Engineer: Which surface of the target does the binder cover? It is a nanobody against the secretion protein EspD from Mycobacteriaceae.

Target: MNSPFDNAERDDMEALDFSAPEAPYDDEPPVPVFTVANPPGTVTVTAFMDGRVKEIELSPRATELTEYELADEIVVIAGLATQEAKSAQYAFMLEGMRDQGHDDAATRDFLARDLDLPTPEEARRARADLFATRYSGDHV

Starting binder: QLQLVESGGGLVQAGGSLRLSCTASGSSFAMGWFRQGPGKEREFVAYIFKGSGITYYADSVKGRFTISRDNAKNTLYLQMNSLKSEDTAVYYCAAPIGFSFGSYVWGKGTRVTVSS

Predicted starting complex, target first:
Amino acid sequence: MNSPFDNAERDDMEALDFSAPEAPYDDEPPVPVFTVANPPGTVTVTAFMDGRVKEIELSPRATELTEYELADEIVVIAGLATQEAKSAQYAFMLEGMRDQGHDDAATRDFLARDLDLPTPEEARRARADLFATRYSGDHV
Amino acid sequence: QLQLVESGGGLVQAGGSLRLSCTASGSSFAMGWFRQGPGKEREFVAYIFKGSGITYYADSVKGRFTISRDNAKNTLYLQMNSLKSEDTAVYYCAAPIGFSFGSYVWGKGTRVTVSS
């Protein structure tokens, strides 16, 4: 007895042999990216809109940090880049839902509470507060 | 179907300025600019939302480029100052399809060449 699955293969996909030429890397859809650099300029992190880290760049001055200091700095700055990206998701969803006639207050509540996305204002404030605390040295 | 038409590209000296325009056949809640340089992947340049006006920029253009839009005319702008040879590219206007972050309607592009 033959399984129905044995011949249920992506026949539409494959029968079109050339229908999808091998997508070169240039054909990958580009997405907005979000970059945060620490004030000393030693660490710069870029994230995709979905929050995944795309790139981490270190300046030559990063060698002035110990390995542990550098690792900690990378984690902190990557967190800020991810938060910036998530706030852009918030804005994207809010603007798109508004354009379709959805209620703003309900949409904002869903984005914040169910998806745990920061607003753009919250992300900017969080970065400013962190930079002031971590780099200003005005706390004793 | 939304159609996007870019204009304003050309040849410009390094350090110069250029303003790109993109006219849309209808409204979109967000619009942006992307570019593709010779031998490079298409990359994000700038993005702007219709309602809030919030903007985002690629790090390589922050402080030099300004995105703006005229919602009444469905027109997107990119003011490019302090141009560098690295800015040489075909610039594409884009608008999202639905709620997908990576699906866009694209214009045909306008070429910018920055001579040093």

Analyst: It covers a helical face of the target from A88 to Q100, plus a loop and strand from P30 to T35. Numbering is sequential along each chain, not an antibody scheme. All structures and outcomes here are computed, not measured.

Engineer: What does P96L do to the binder?

Analyst: The mutant comes out far behind in the prediction. Binder P96 rests against target F92. With leucine there is no reliable placement of the binder, so the contacts cannot explain the loss.

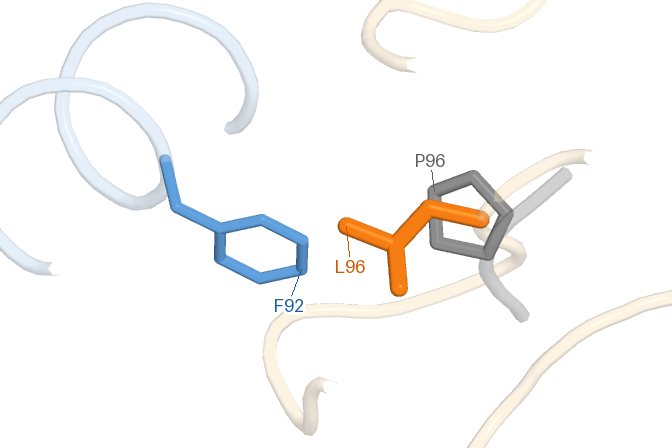
P96L beside target F92, overlaid on the earlier pose, with the old side chain gray, the new one orange and target residues blue. Here and below, any dashes link polar atoms that lie close in one sampled model; the text follows the consensus of the predictions, so the two can differ.

Engineer: And K50N with F99S?

Analyst: That is a much poorer predicted binder. Binder K50 forms a salt bridge with target D99, while F99 covers target F92, G96, M97 and Q100. The mutant gives up both a charge and an aromatic ring, and its pose is uncertain. Either loss could be responsible.

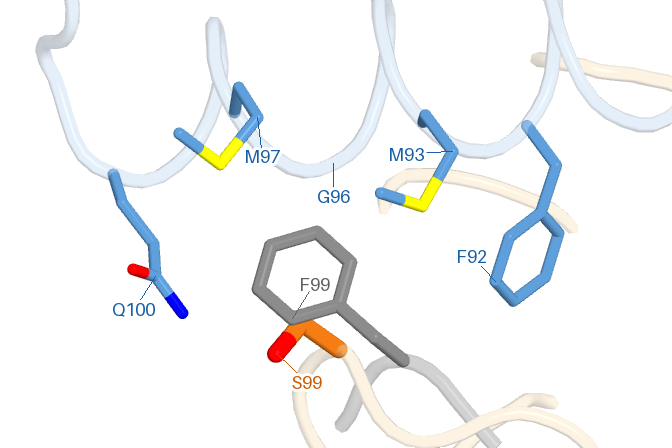
F99S on the earlier pose, with target F92, M93, G96, M97 and Q100.

Engineer: What about K50Y alone?

Analyst: It falls behind in the prediction, without a dependable pose. Tyrosine cannot keep the salt bridge to target D99, which suggests the positive charge matters.

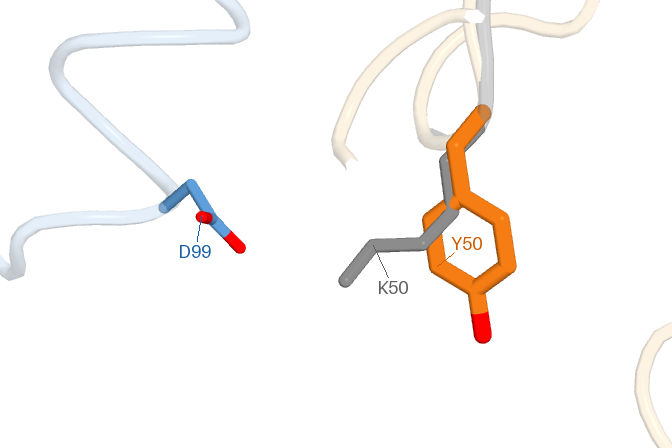
K50Y on the earlier pose, beside target D99.

Engineer: How do F49V and S100M fare together?

Analyst: They make a far poorer predicted binder. Binder F49 lies against target A91, F92 and E95, whereas S100 only grazes F92. Valine may be too short to reach the helix, but the pose is unresolved and neither mutation is isolated.

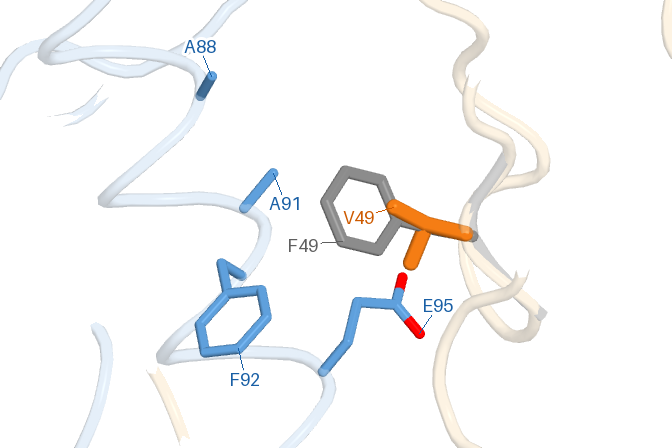
F49V on the earlier pose, with target A88, A91, F92 and E95.

Engineer: And Y104I?

Analyst: It comes out behind in the prediction. Binder Y104 only brushes target P30, V31 and P32, and the mutant cannot be placed reliably. Such light contact leaves the loss unexplained.

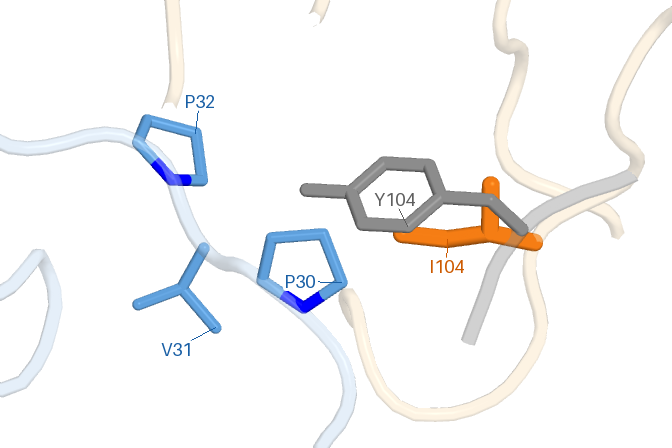
Y104I on the earlier pose, with target P30, V31 and P32.

Engineer: What happens with G51H and S100M?

Analyst: The prediction is about level, so the start remains the running best. Binder H51 keeps the backbone hydrogen bond to target E95, lies against E95, R98 and D99, and hydrogen bonds to D99. Binder M100 makes no lasting contact. Extra contacts need not improve a design.

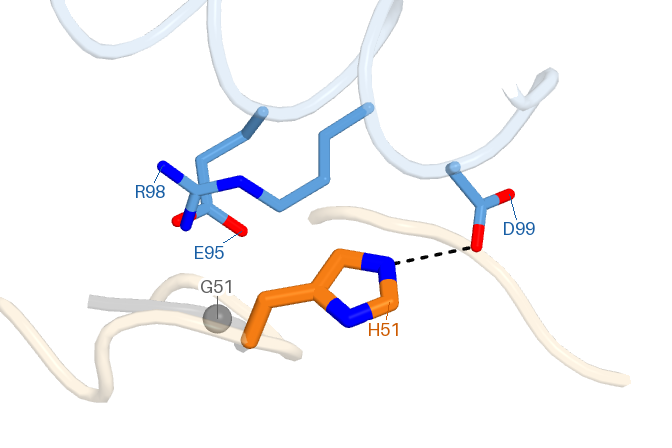
G51H with target E95, R98 and D99.

Engineer: What about F99W?

Analyst: It is a poorer predicted binder. Phenylalanine fits against the target helix around G96, where the lack of a side chain lets a ring approach closely. Tryptophan may be too bulky there, though its placement is uncertain.

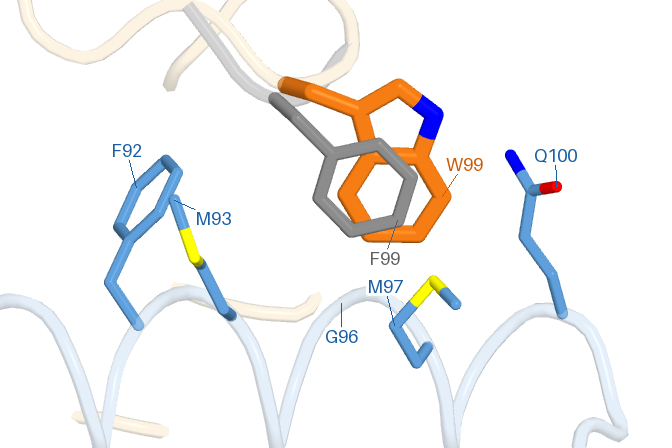
F99W with target F92, M93, G96, M97 and Q100.

Engineer: And S52T?

Analyst: It comes out far ahead in the prediction and becomes the running best. Threonine keeps serine's backbone and side-chain hydrogen bonds to target E95 and adds packing against it. Binder F34 and Y104 also gain packing against target P32. The extra methyl group plausibly tightens the fit without sacrificing the hydroxyl.

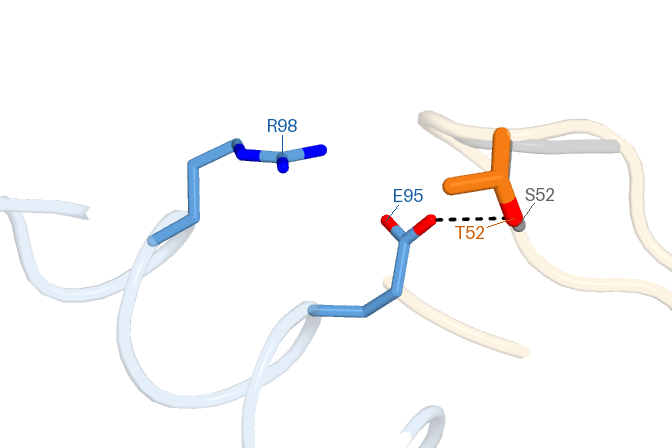
S52T with target E95 and R98.

Engineer: What does F49L do on top of that?

Analyst: It gives a better predicted binder and is carried forward with T52. Leucine meets the same target residues, A91, F92 and E95, although the new P32 contacts disappear and binder I54 leaves target P120. Leucine may suit the helix better than a rigid ring, but the contacts alone do not explain the gain.

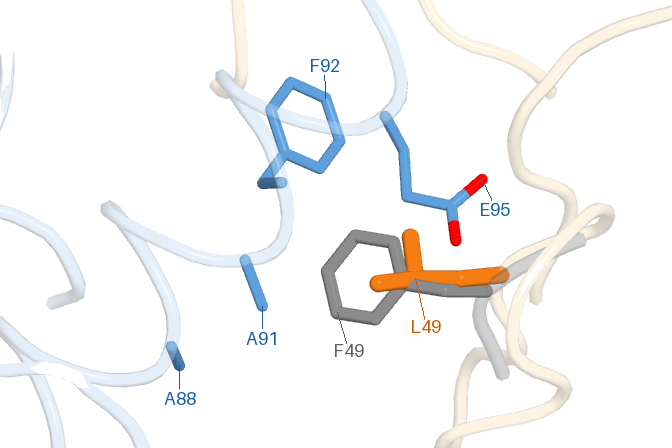
F49L with target A88, A91, F92 and E95.

Engineer: How about A30Y with G102L?

Analyst: The pair lands far behind the running best in the prediction. Binder A30 sits against target F92, and G102 skims target P29 and V31. Larger side chains could crowd either spot, but with no trustworthy pose, neither can be singled out.

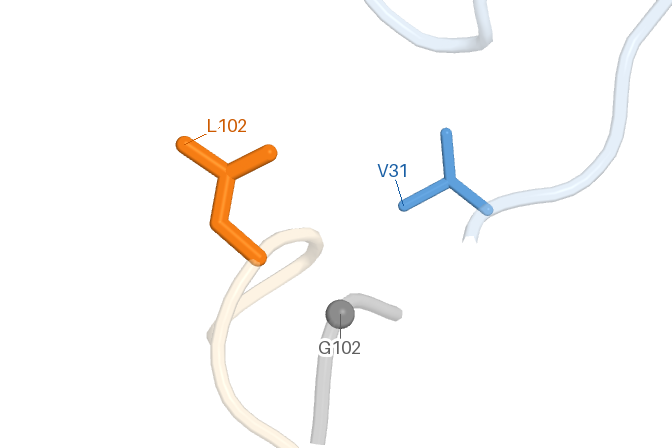
G102L beside target V31.

Engineer: And Y47A with P96S?

Analyst: This mutant is a much poorer predicted binder. Binder Y47 leans on target P32, and P96 on target F92. Both contacts pair an aromatic ring with a proline, usually a favorable arrangement. Losing either might explain why the mutant has no settled pose.

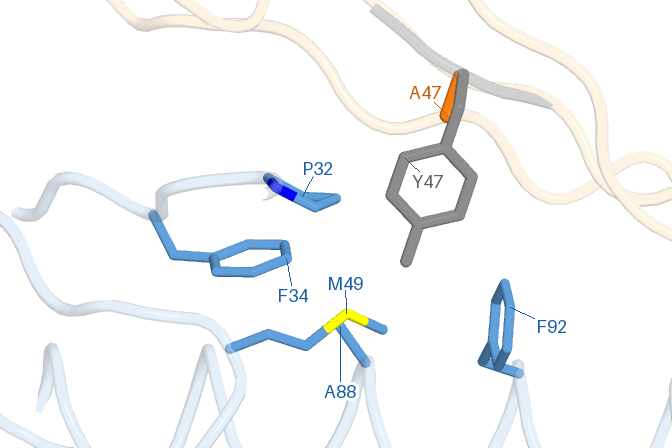
Y47A on the earlier pose, with target P32, F34, M49, A88 and F92.

Engineer: What does F29M do?

Analyst: It falls behind in the prediction. Binder F29 spans target F92, E95, G96 and D99, while methionine keeps only F92 and G96. The binder shifts, its P96 leaving target F92 as its Y47 arrives there. A broad ring seems to cover this helix better than a flexible chain.

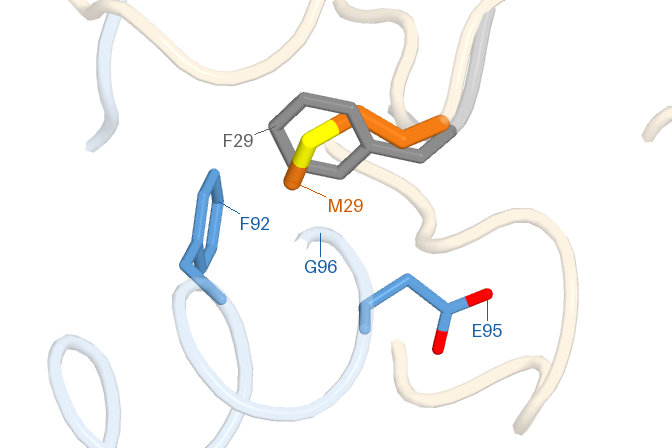
F29M with target F92, E95 and G96, the old binder overlaid on the new pose.

Engineer: And Y56F?

Analyst: The prediction puts it far behind. Phenylalanine still lies against target F34 and A88, and binder Y47 gains contact with target F92. Only a hydroxyl is removed, so that group appears to matter, though the contacts do not show why.

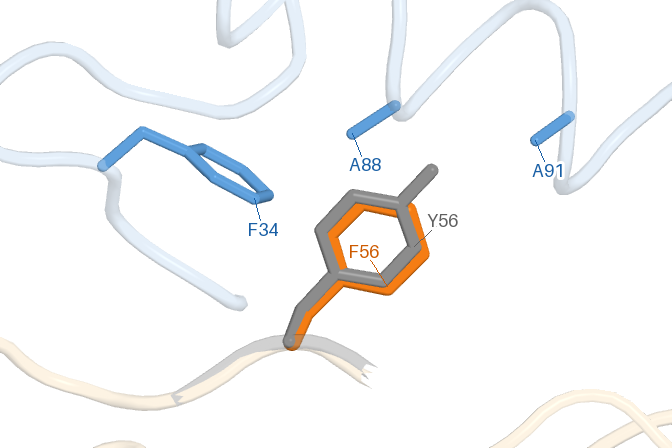
Y56F in the new pose, with target F34, A88 and A91.

Engineer: What about L49F with G98S?

Analyst: Together they make a far poorer predicted binder. Binder F49 meets the same residues as leucine, and S98 grazes target F92, where glycine has no lasting contact. The pose shifts, bringing binder E41 near target E28, where like charges may repel. The result agrees with the earlier preference for leucine, but G98S may contribute.

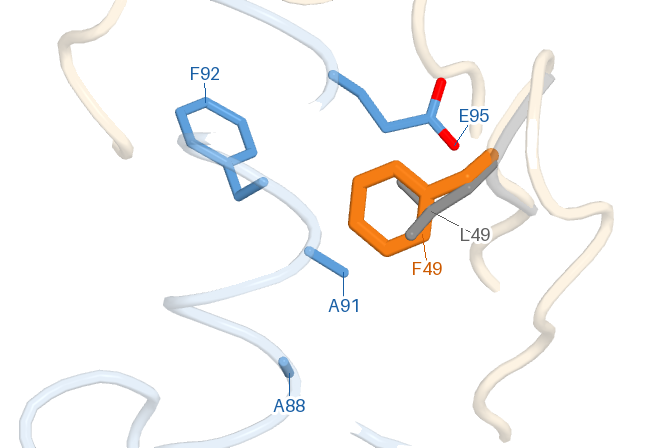
L49F in the new pose, with target A88, A91, F92 and E95.

Engineer: How do F29S and F101M fare?

Analyst: They come out far behind in the prediction, with no reliable pose. Binder F29 covers the target helix, and F101 lies against target M49, Q89 and F92. Removing both rings probably uncovers target F92, though their shares cannot be separated.

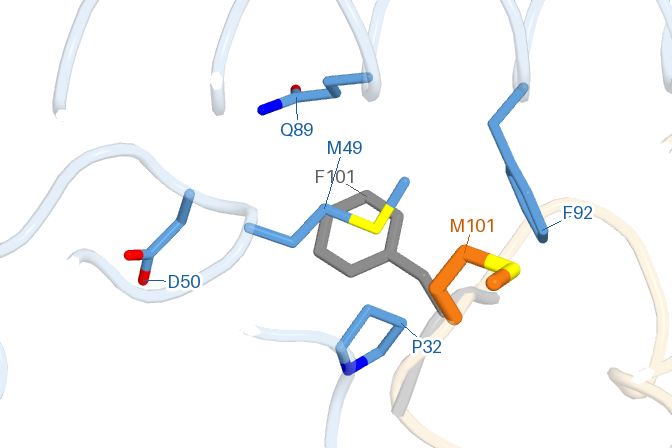
F101M on the earlier pose, with target P32, M49, D50, Q89 and F92.

Engineer: And T52S with P96L?

Analyst: This mutant comes out ahead in the prediction and becomes the running best. Binder S52 keeps the hydrogen bonds to target E95, while L96 reaches target P30 as well as F92. The pose shifts: binder R42 trades target P30 for a salt bridge with D26, and binder Y47 rests on P30 and hydrogen bonds to its backbone. Leucine may help by linking loop and helix, but neither mutation is isolated here.

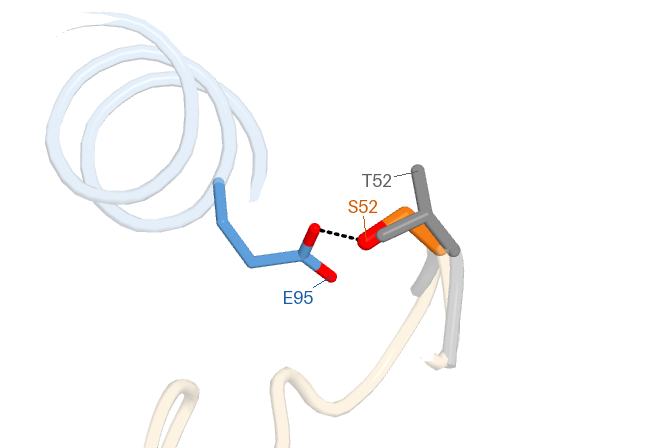
T52S in the new pose, beside target E95.

Engineer: Which design is best overall?

Analyst: That one, a far better predicted binder than the start, with a confidently modelled interface.

Its sequence: QLQLVESGGGLVQAGGSLRLSCTASGSSFAMGWFRQGPGKEREFVAYILKGSGITYYADSVKGRFTISRDNAKNTLYLQMNSLKSEDTAVYYCAALIGFSFGSYVWGKGTRVTVSS

With position 52 back to serine, it differs from the start only by F49L and P96L. P96L alone comes out far behind, so its effect appears to depend on the residue at binder position 49.

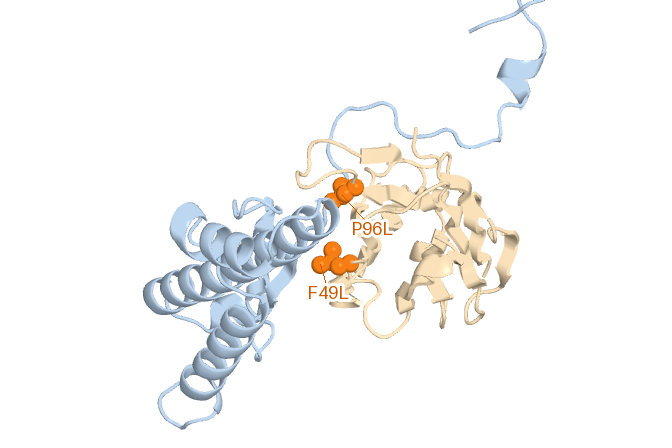
The whole final complex, target pale blue and binder pale orange, with side chains that differ from the start as orange spheres.

Engineer: What does this target want from a binder?

Analyst: The predictions favor hydrophobic cover of the target helix around F92 and G96: phenylalanines at binder positions 29, 99 and probably 101, leucine at 49, and leucine at 96 when L49 accompanies it. They favor serine or threonine at 52 for target E95, with threonine ahead in the only direct comparison, and lysine at 50 for target D99. Binder Y56 meets the target's strand and helix, while Y47 and Y104 line its proline-rich loop.

They disfavor losing the hydroxyl at binder position 56, tyrosine at 50, tryptophan at 99, methionine at 29 and isoleucine at 104. Less certainly, because these mutations come in pairs, they also disfavor valine at 49, alanine at 47 and added bulk at 30 and 102.